The target is an EthD domain-containing protein from a Spirochaetota bacterium.

Target sequence: MMKVYTLHKLKKGSTMEDYKKWSPEDQRVNHEHPLVKSFEVYEVIGADKNTLPEIPLGKDAPFDVIEITEVESWEDFVKLCKDDKLEEIEKTWTEKFLDEDSLVVIAVRKI

Starting minibinder: EMSYFLQYVALYDAIEKAIERAAKAGDKEKVAKLEALKKEHLDSFNGPPEELERIMERFKALQ

Structure prediction before any mutation:
């Protein structure tokens, strides 16, 4: 069992308001998928000013959205990313909401 | 333009589809080679970008 954090900024021209209107459908589709054990989406509302000097604090946090997907294995997460059932929500995500250059994917395991 | 992770996932998908085609063709040797490549690809997560390129080249050679 593992969690995968997907962190990204919103694409230029999109807004958190628009993202929040879409996100419930994204969450529903993920929750219904048999490979997804849990799926949570968070708005980044601020960053600690102790971040690296190169990263502006406050309004210019390095990410706008954090998704946390729980899966049984890394392979299951990779399969999920190309699953036909998620095709439409993933297309919308990449085309409308994802600032691709900001994307960070972090796989974690509980200690 | 396309992030490392998105390229990583695309290659996984391509290898999976090649395994399906080889299995349908009854080519057991190609299936075994592609399965080994798939495992190497999965194990290379967070590796340097050059590792992804090397795996892509080996995939092309197995086509």
């Amino acid at each position: 069992m593992m969690k995968v954090y997907t962190l990204h900024k919103l694409k230029k021209g999109s807004t958190m308001e628009d993202y929040k209107k879409w996100s419930p459908e994204d969450q529903r589709v993920n929750h219904e998928h048999p490979l997804v054990k849990s799926f949570e989406v968070y708005e980044v509302i601020g960053a600690d000013k102790n971040t690296l000097p190169e990263i502006p604090l406050g309004k210019d946090a390095p990410f706008d959205v954090i998704e946390i997907t729980e899966v049984e294995s890394w392979e299951d997460f990779v399969k999920l990313c190309k699953d036909d059932k998620l095709e439409e929500i993933e297309k919308t995500w990449t085309e409308k909401f994802l600032d691709e250059d900001s994307l960070v994917v972090i796989a974690v395991r509980k200690i | 333009e396309m992030s490392y992770f998105l390229q990583y996932v695309a290659l996984y998908d391509a290898i999976e589809k090649a395994i399906e085609r080889a299995a349908k063709a009854g080519d057991k040797e190609k299936v075994a080679k592609l399965e080994a490549l798939k495992k190497e690809h999965l194990d290379s997560f967070n590796g340097p970008p050059e590792e992804l390129e090397r795996i892509m080249e080996r995939f092309k050679a197995l086509q």

Every structure and every effect on binding described here was predicted by computer, not measured.

## Mutant 1: D13R and E16Q

For the D13R and E16Q mutant, the predicted verdict was an impaired binder. On the binder's first helix, D13 had rested against the target's K82, while E16 sat near the like-charged target residue E75. Q16 lost steady contact, and R13 stayed against K82 and hydrogen-bonded to its backbone. Placing arginine beside lysine may have cost more than that bond gained, though neither edit was tested alone.

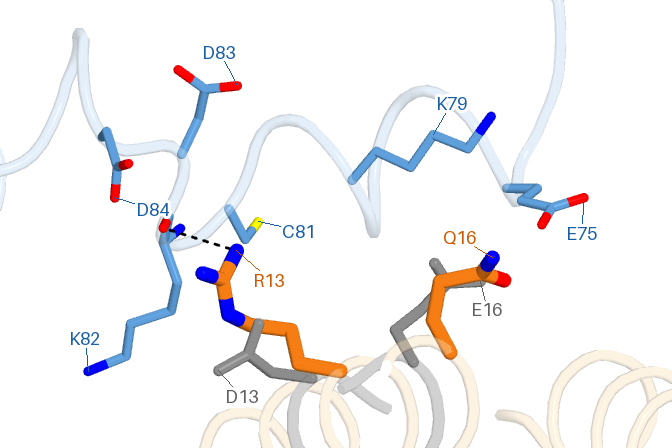
D13R and E16Q with target residues E75, K79 and C81 to D84, showing old side chains in gray, new ones in orange and the target in blue. Each close-up shows one of several predicted models, with close polar atoms joined by dashes; the text follows the consensus of the predictions, so the two can differ.

## Mutant 2: M2K

With M2K, predicted engagement with the target remained about steady. M2, in the binder's opening loop, only grazed the target's E100, and lysine did the same. Opposite charges offered a salt bridge in principle, but none appeared, and the starting design remained the current lead.

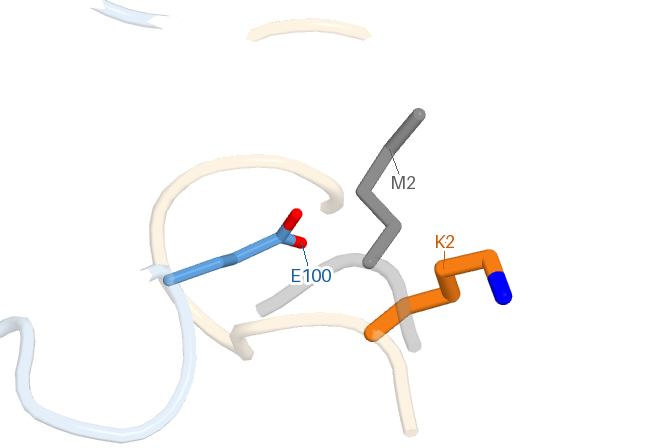
M2K beside the target's E100.

## Mutant 3: F5L

As a result of F5L, predicted affinity decreased. F5, on the first helix, had nestled against the target's W74, F77, C81 and V105, whereas leucine just brushed V105. The binder's S3 and L6 also lost their hold on the target's E100. Leucine is hydrophobic too, but it apparently lacked the reach and flat face to fill this partly aromatic patch.

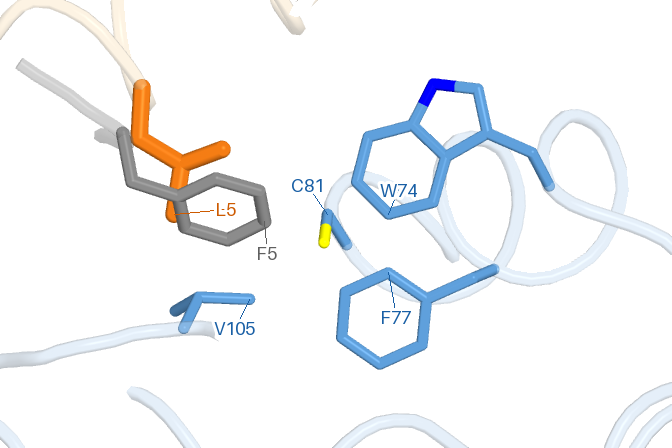
F5L with target residues W74, F77, C81 and V105.

## Mutant 4: L6N

Checked in silico, L6N looked like a wash. L6, also on the first helix, had leaned on the target's E100, and asparagine hydrogen-bonded to that residue instead. A polar side chain suits a glutamate, but the bond seems only to have made up for the lost packing. The edit was not kept.

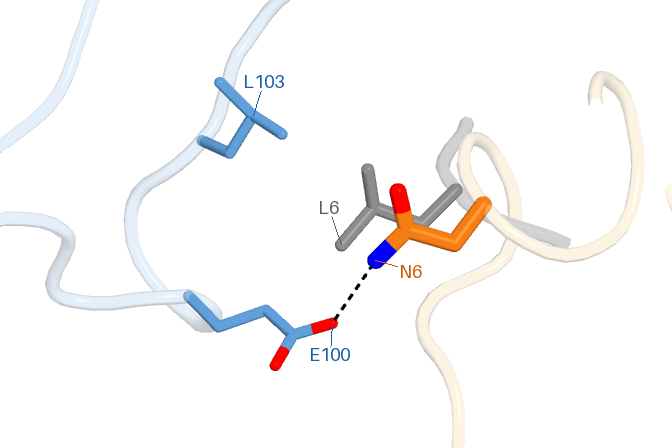
L6N near the target's E100 and L103.

## Mutant 5: L6F and L11T

Together, L6F and L11T appeared beneficial to predicted binding. Where L6 had reached only the target's E100, phenylalanine also met W93, L98 and L103, a hydrophobic surface well suited to a ring. Binder position 11 made no lasting contact as leucine or threonine. That makes F6 the likelier source of the gain, although the edits were not separated. Both went into the current lead.

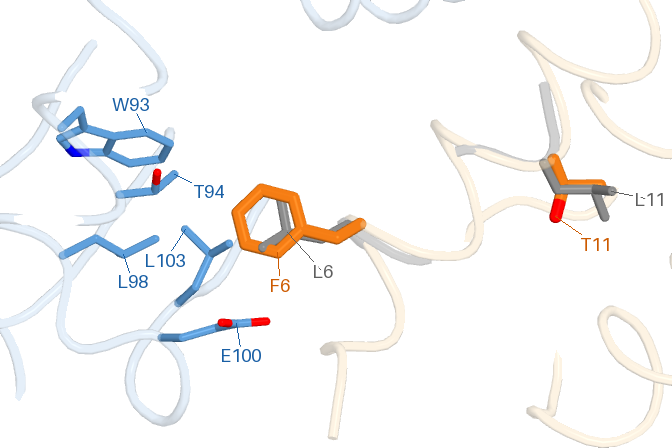
L6F and L11T with target residues W93, T94, L98, E100 and L103.

## Mutant 6: F6M and L42F

For F6M with L42F, the computed verdict was a severely impaired binder. In the current lead, F6 lay on the target's W93, L98, E100 and L103, and L42, on the binder's second helix, touched the target's E75. The mutant could not be placed on the target with confidence, so there were no new contacts to read, and this pair alone could not show which edit was responsible.

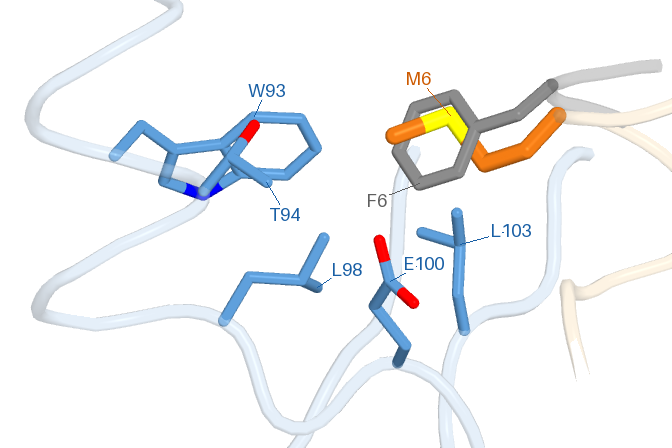
F6M with target residues W93, T94, L98, E100 and L103.

## Mutant 7: A10D

The A10D mutant's engagement with the target was predicted to intensify. A10, on the first helix, had no steady partner, but aspartate formed a salt bridge with the target's K82. That charge pairing plausibly explains the gain, which came even though the binder's E1 now sat near the similarly charged D101 of the target. D10 joined F6 and T11 in the current lead.

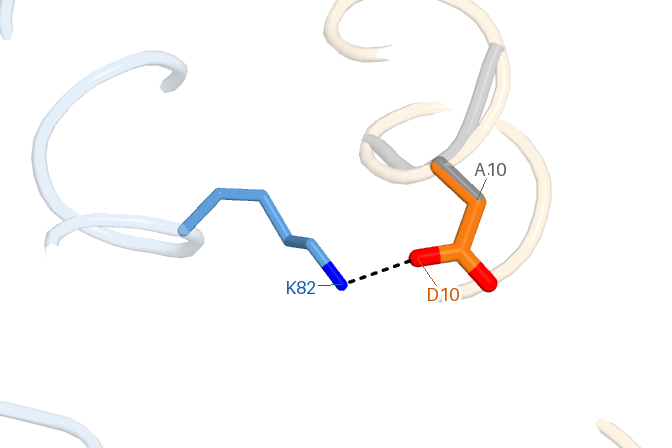
A10D beside the target's K82.

## Mutant 8: F5T

F5T caused a steep drop in predicted affinity. In the current lead, F5 touched the target's W74, F77, C81, L103 and V105, and threonine retained only L103. The binder's E1 no longer lay near the target's D101, but any relief was evidently outweighed. Small, polar threonine presumably left the patch largely unfilled, reinforcing the case from F5L for a large ring here.

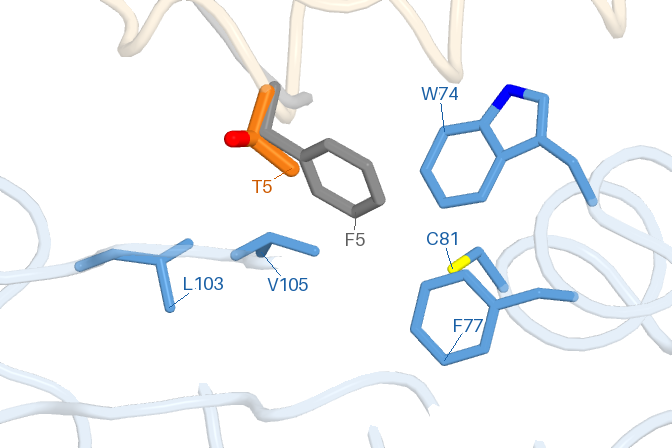
F5T with target residues W74, F77, C81, L103 and V105.

## Mutant 9: L42F

Modelled on its own, L42F looked like a major downgrade. The side chain traded its contact with the target's E75 for one with W74, and the binder's V9 picked up the target's V78. These contacts do not explain so large a loss; perhaps the ring fitted awkwardly in leucine's space. L42F could therefore have accounted for mutant 6, leaving the effect of F6M unknown.

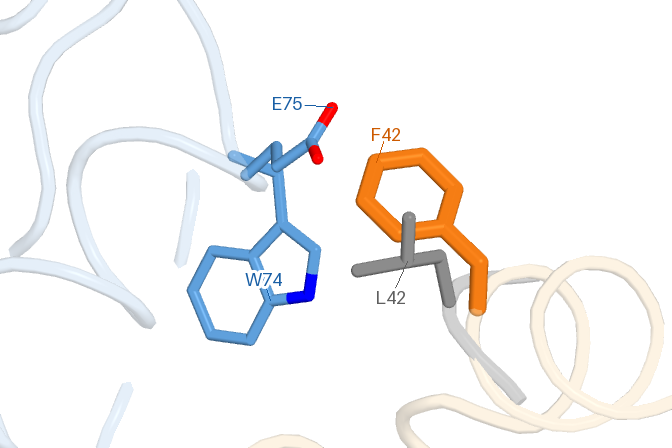
L42F near the target's W74 and E75.

## Mutant 10: D10Y

D10Y appeared detrimental to binding in the prediction. Tyrosine lay against the target's K82 but could not reproduce aspartate's salt bridge, and the binder's E1 was no longer close to the target's D101. Simply touching this lysine seemed to be worth less than complementing its charge.

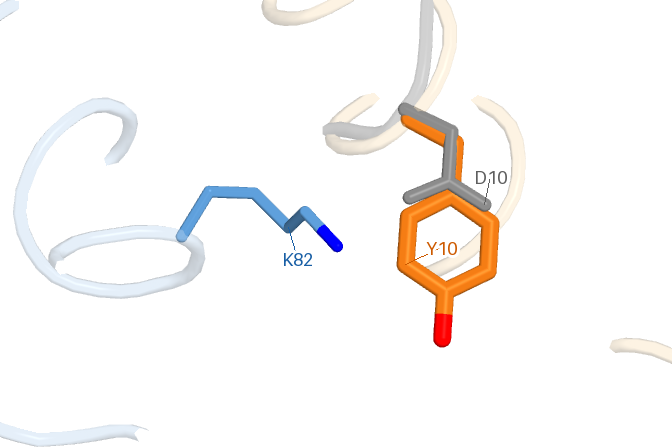
D10Y beside the target's K82.

## Mutant 11: M2E and D10A

The M2E and D10A mutant came out as a poorer binder in the model. E2 lost methionine's faint contact with the target's E100, and A10 only skimmed the target's K82, with the salt bridge gone. The binder's F6 also slipped off the target's W93, and its E1 left the vicinity of D101. Undoing the helpful A10D edit probably mattered, though M2E may have contributed.

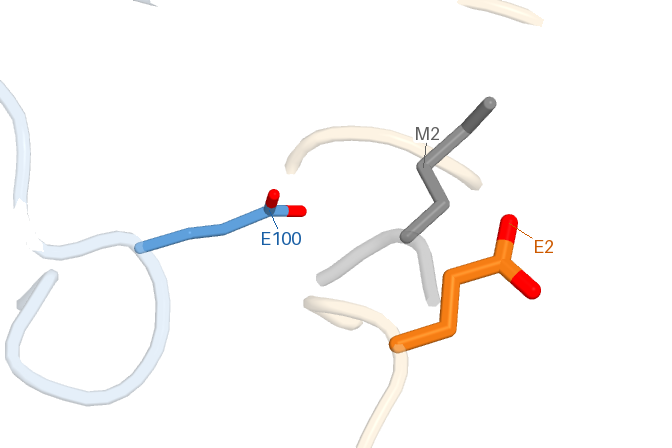
M2E near the target's E100.

## Mutant 12: Y8F and D10W

With Y8F and D10W, engagement was expected to stay roughly level. Y8, on the first helix, had both touched and hydrogen-bonded to the target's W74. F8 gave up the bond but lay against W74 and V78, and the binder's L42 gained contacts with both, including a backbone hydrogen bond to W74.

Meanwhile, W10 rested on the target's K82 without a salt bridge, and the binder's E1 was no longer near the target's D101. A gain at one position may have cancelled a loss at the other. The current lead was unchanged.

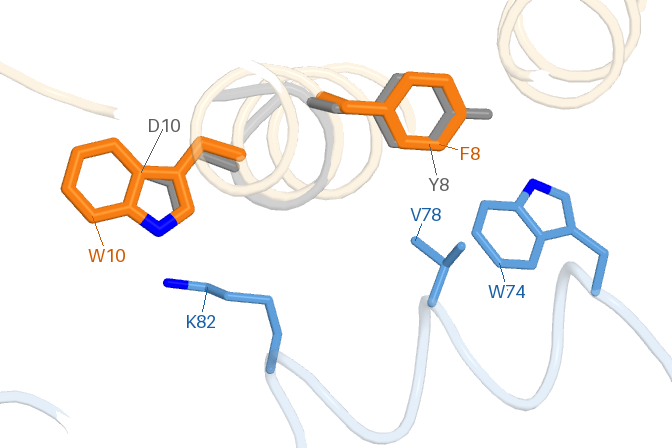
Y8F and D10W with target residues W74, V78 and K82.

## Mutant 13: V9N and Y12Q

After V9N and Y12Q, predicted affinity fell sharply. On the first helix, V9 had sat against the target's C81 and K82, while Y12 lay along E75, V78 and K79 and hydrogen-bonded to E75. The model found no reliable arrangement for the new complex. Replacing both with polar amides probably removed too much nonpolar packing, but their shares of the loss are unknown.

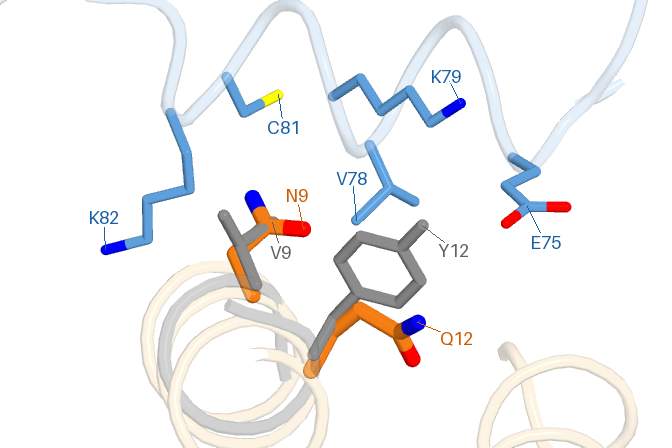
V9N and Y12Q with target residues E75, V78, K79, C81 and K82.

## Mutant 14: L42M

In silico, L42M looked like a downgrade. Methionine kept leucine's contact with the target's E75 and added V78, so the contacts alone do not account for the result. Since phenylalanine had also fared badly, this spot on the second helix may prefer leucine's particular shape to a longer or bulkier side chain.

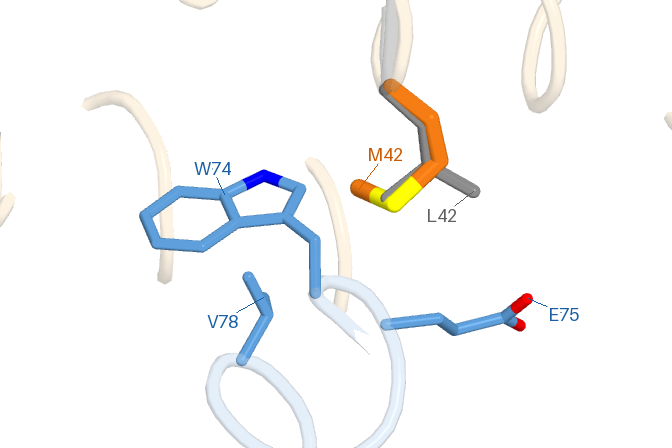
L42M with target residues W74, E75 and V78.

## Mutant 15: Y12N

Y12N appeared highly detrimental to predicted binding. Asparagine touched only the target's V78, losing tyrosine's hydrogen bond to E75 and its packing along E75 and K79. The target's K79 now met the binder's E16 but also lay near its like-charged K38. A short amide seemingly could not span this stretch of target helix as a ring tipped with a hydroxyl did.

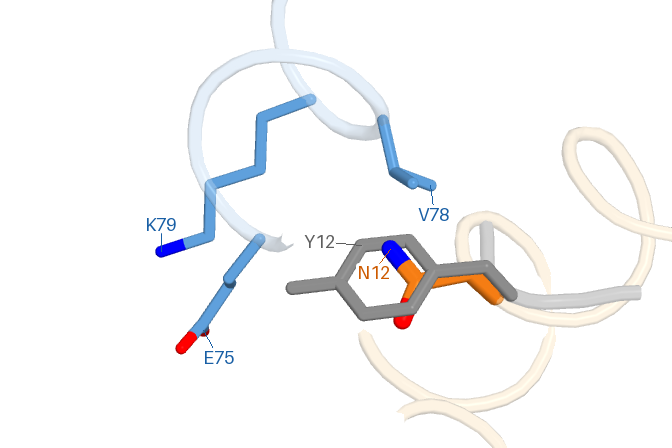
Y12N with target residues E75, V78 and K79.

## Mutant 16: Y8F

For Y8F alone, the predicted verdict was an improved binder. As in mutant 12, F8 exchanged the hydrogen bond to the target's W74 for packing on both W74 and V78. The binder's L42 again met those residues and hydrogen-bonded through its backbone to W74.

Removing the hydroxyl may have let both binder helices settle more closely. The result also suggests that D10W had masked this benefit earlier. F8 was carried into the current lead.

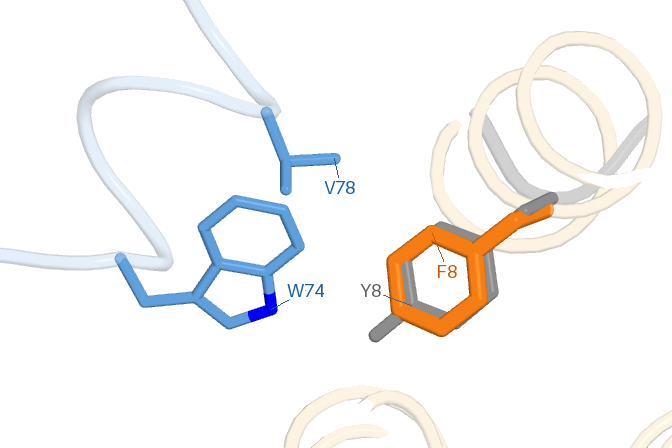
Y8F with the target's W74 and V78.

## Mutant 17: F8K

With F8K, modelled engagement faded drastically. Lysine held neither of phenylalanine's target partners, W74 and V78. The binder's L42 lost both as well, along with its hydrogen bond, and a new contact between the binder's F45 and the target's V78 did not compensate. A flexible, charged side chain seems a poor match for this nonpolar surface.

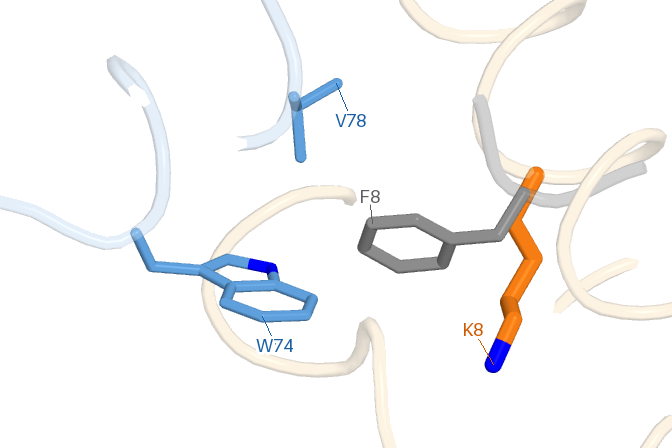
F8K near the target's W74 and V78.

## Mutant 18: F8L

As a result of F8L, computed affinity decreased greatly. Like lysine, leucine made no stable contact with the target, and the binder's L42 again lost its hydrogen bond and its packing on the target's W74 and V78. Charge therefore cannot be the whole story at position 8. Only tyrosine and phenylalanine had reached W74, pointing to a need for an aromatic ring.

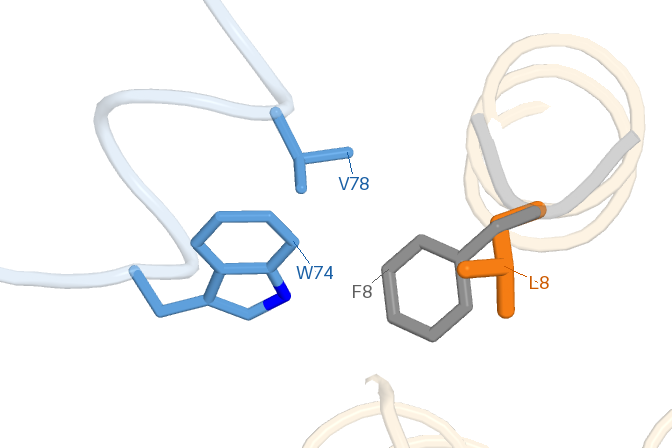
F8L near the target's W74 and V78.

## Mutant 19: Y12M and L42I

Checked computationally, Y12M with L42I looked like a severe downgrade. In the current lead, Y12 covered the target's E75, V78 and K79, and L42 covered W74, E75 and V78. The mutant's position on the target was too uncertain to read contacts from. Methionine lacks tyrosine's ring and hydroxyl, and isoleucine branches closer to the backbone than leucine, so either edit could have spoiled the fit.

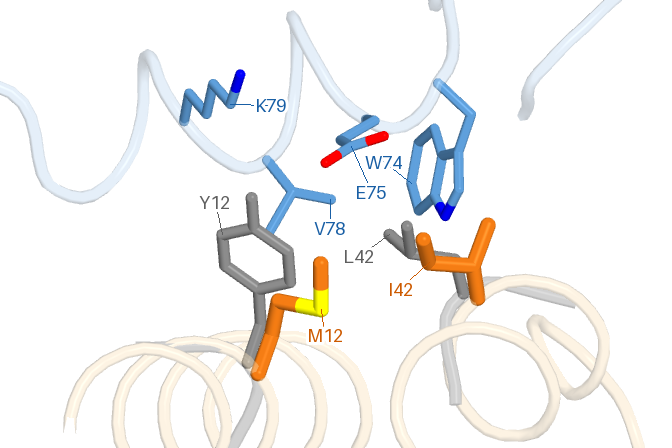
Y12M and L42I with target residues W74, E75, V78 and K79.

## The final design

The best design was mutant 16, carrying L6F, Y8F, A10D and L11T. It was predicted to bind far better than the starting design, with a confidently modelled interface.

Final sequence: EMSYFFQFVDTYDAIEKAIERAAKAGDKEKVAKLEALKKEHLDSFNGPPEELERIMERFKALQ

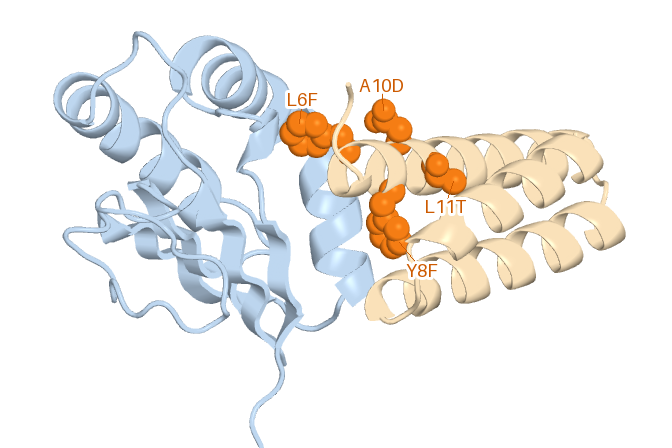
The whole final complex, with the target in pale blue, the binder in pale orange and side chains that differ from the start as orange spheres.

## What this target wants

The predictions favor a first helix rich in aromatic rings: F5 against the target's W74, F77, C81 and V105, F8 against W74 and V78, and Y12 along E75, V78 and K79, with a hydrogen bond to E75. F6 on the target's W93, L98 and L103 probably helps too, though it arrived together with T11.

Beside the target's K82, they favor aspartate at binder position 10, and on the second helix, leucine at 42. The binder's S3, V9, K38 and F45 also contact the target in the model, but were never edited alone.

The predictions argue against shrinking the rings at 5, 8 or 12, even to leucine at 5 or 8, against phenylalanine or methionine at 42, and against giving up the salt bridge at 10. An extra hydrogen bond was no guarantee of progress: at position 8, the modelled interface did better with a plain ring and broader packing.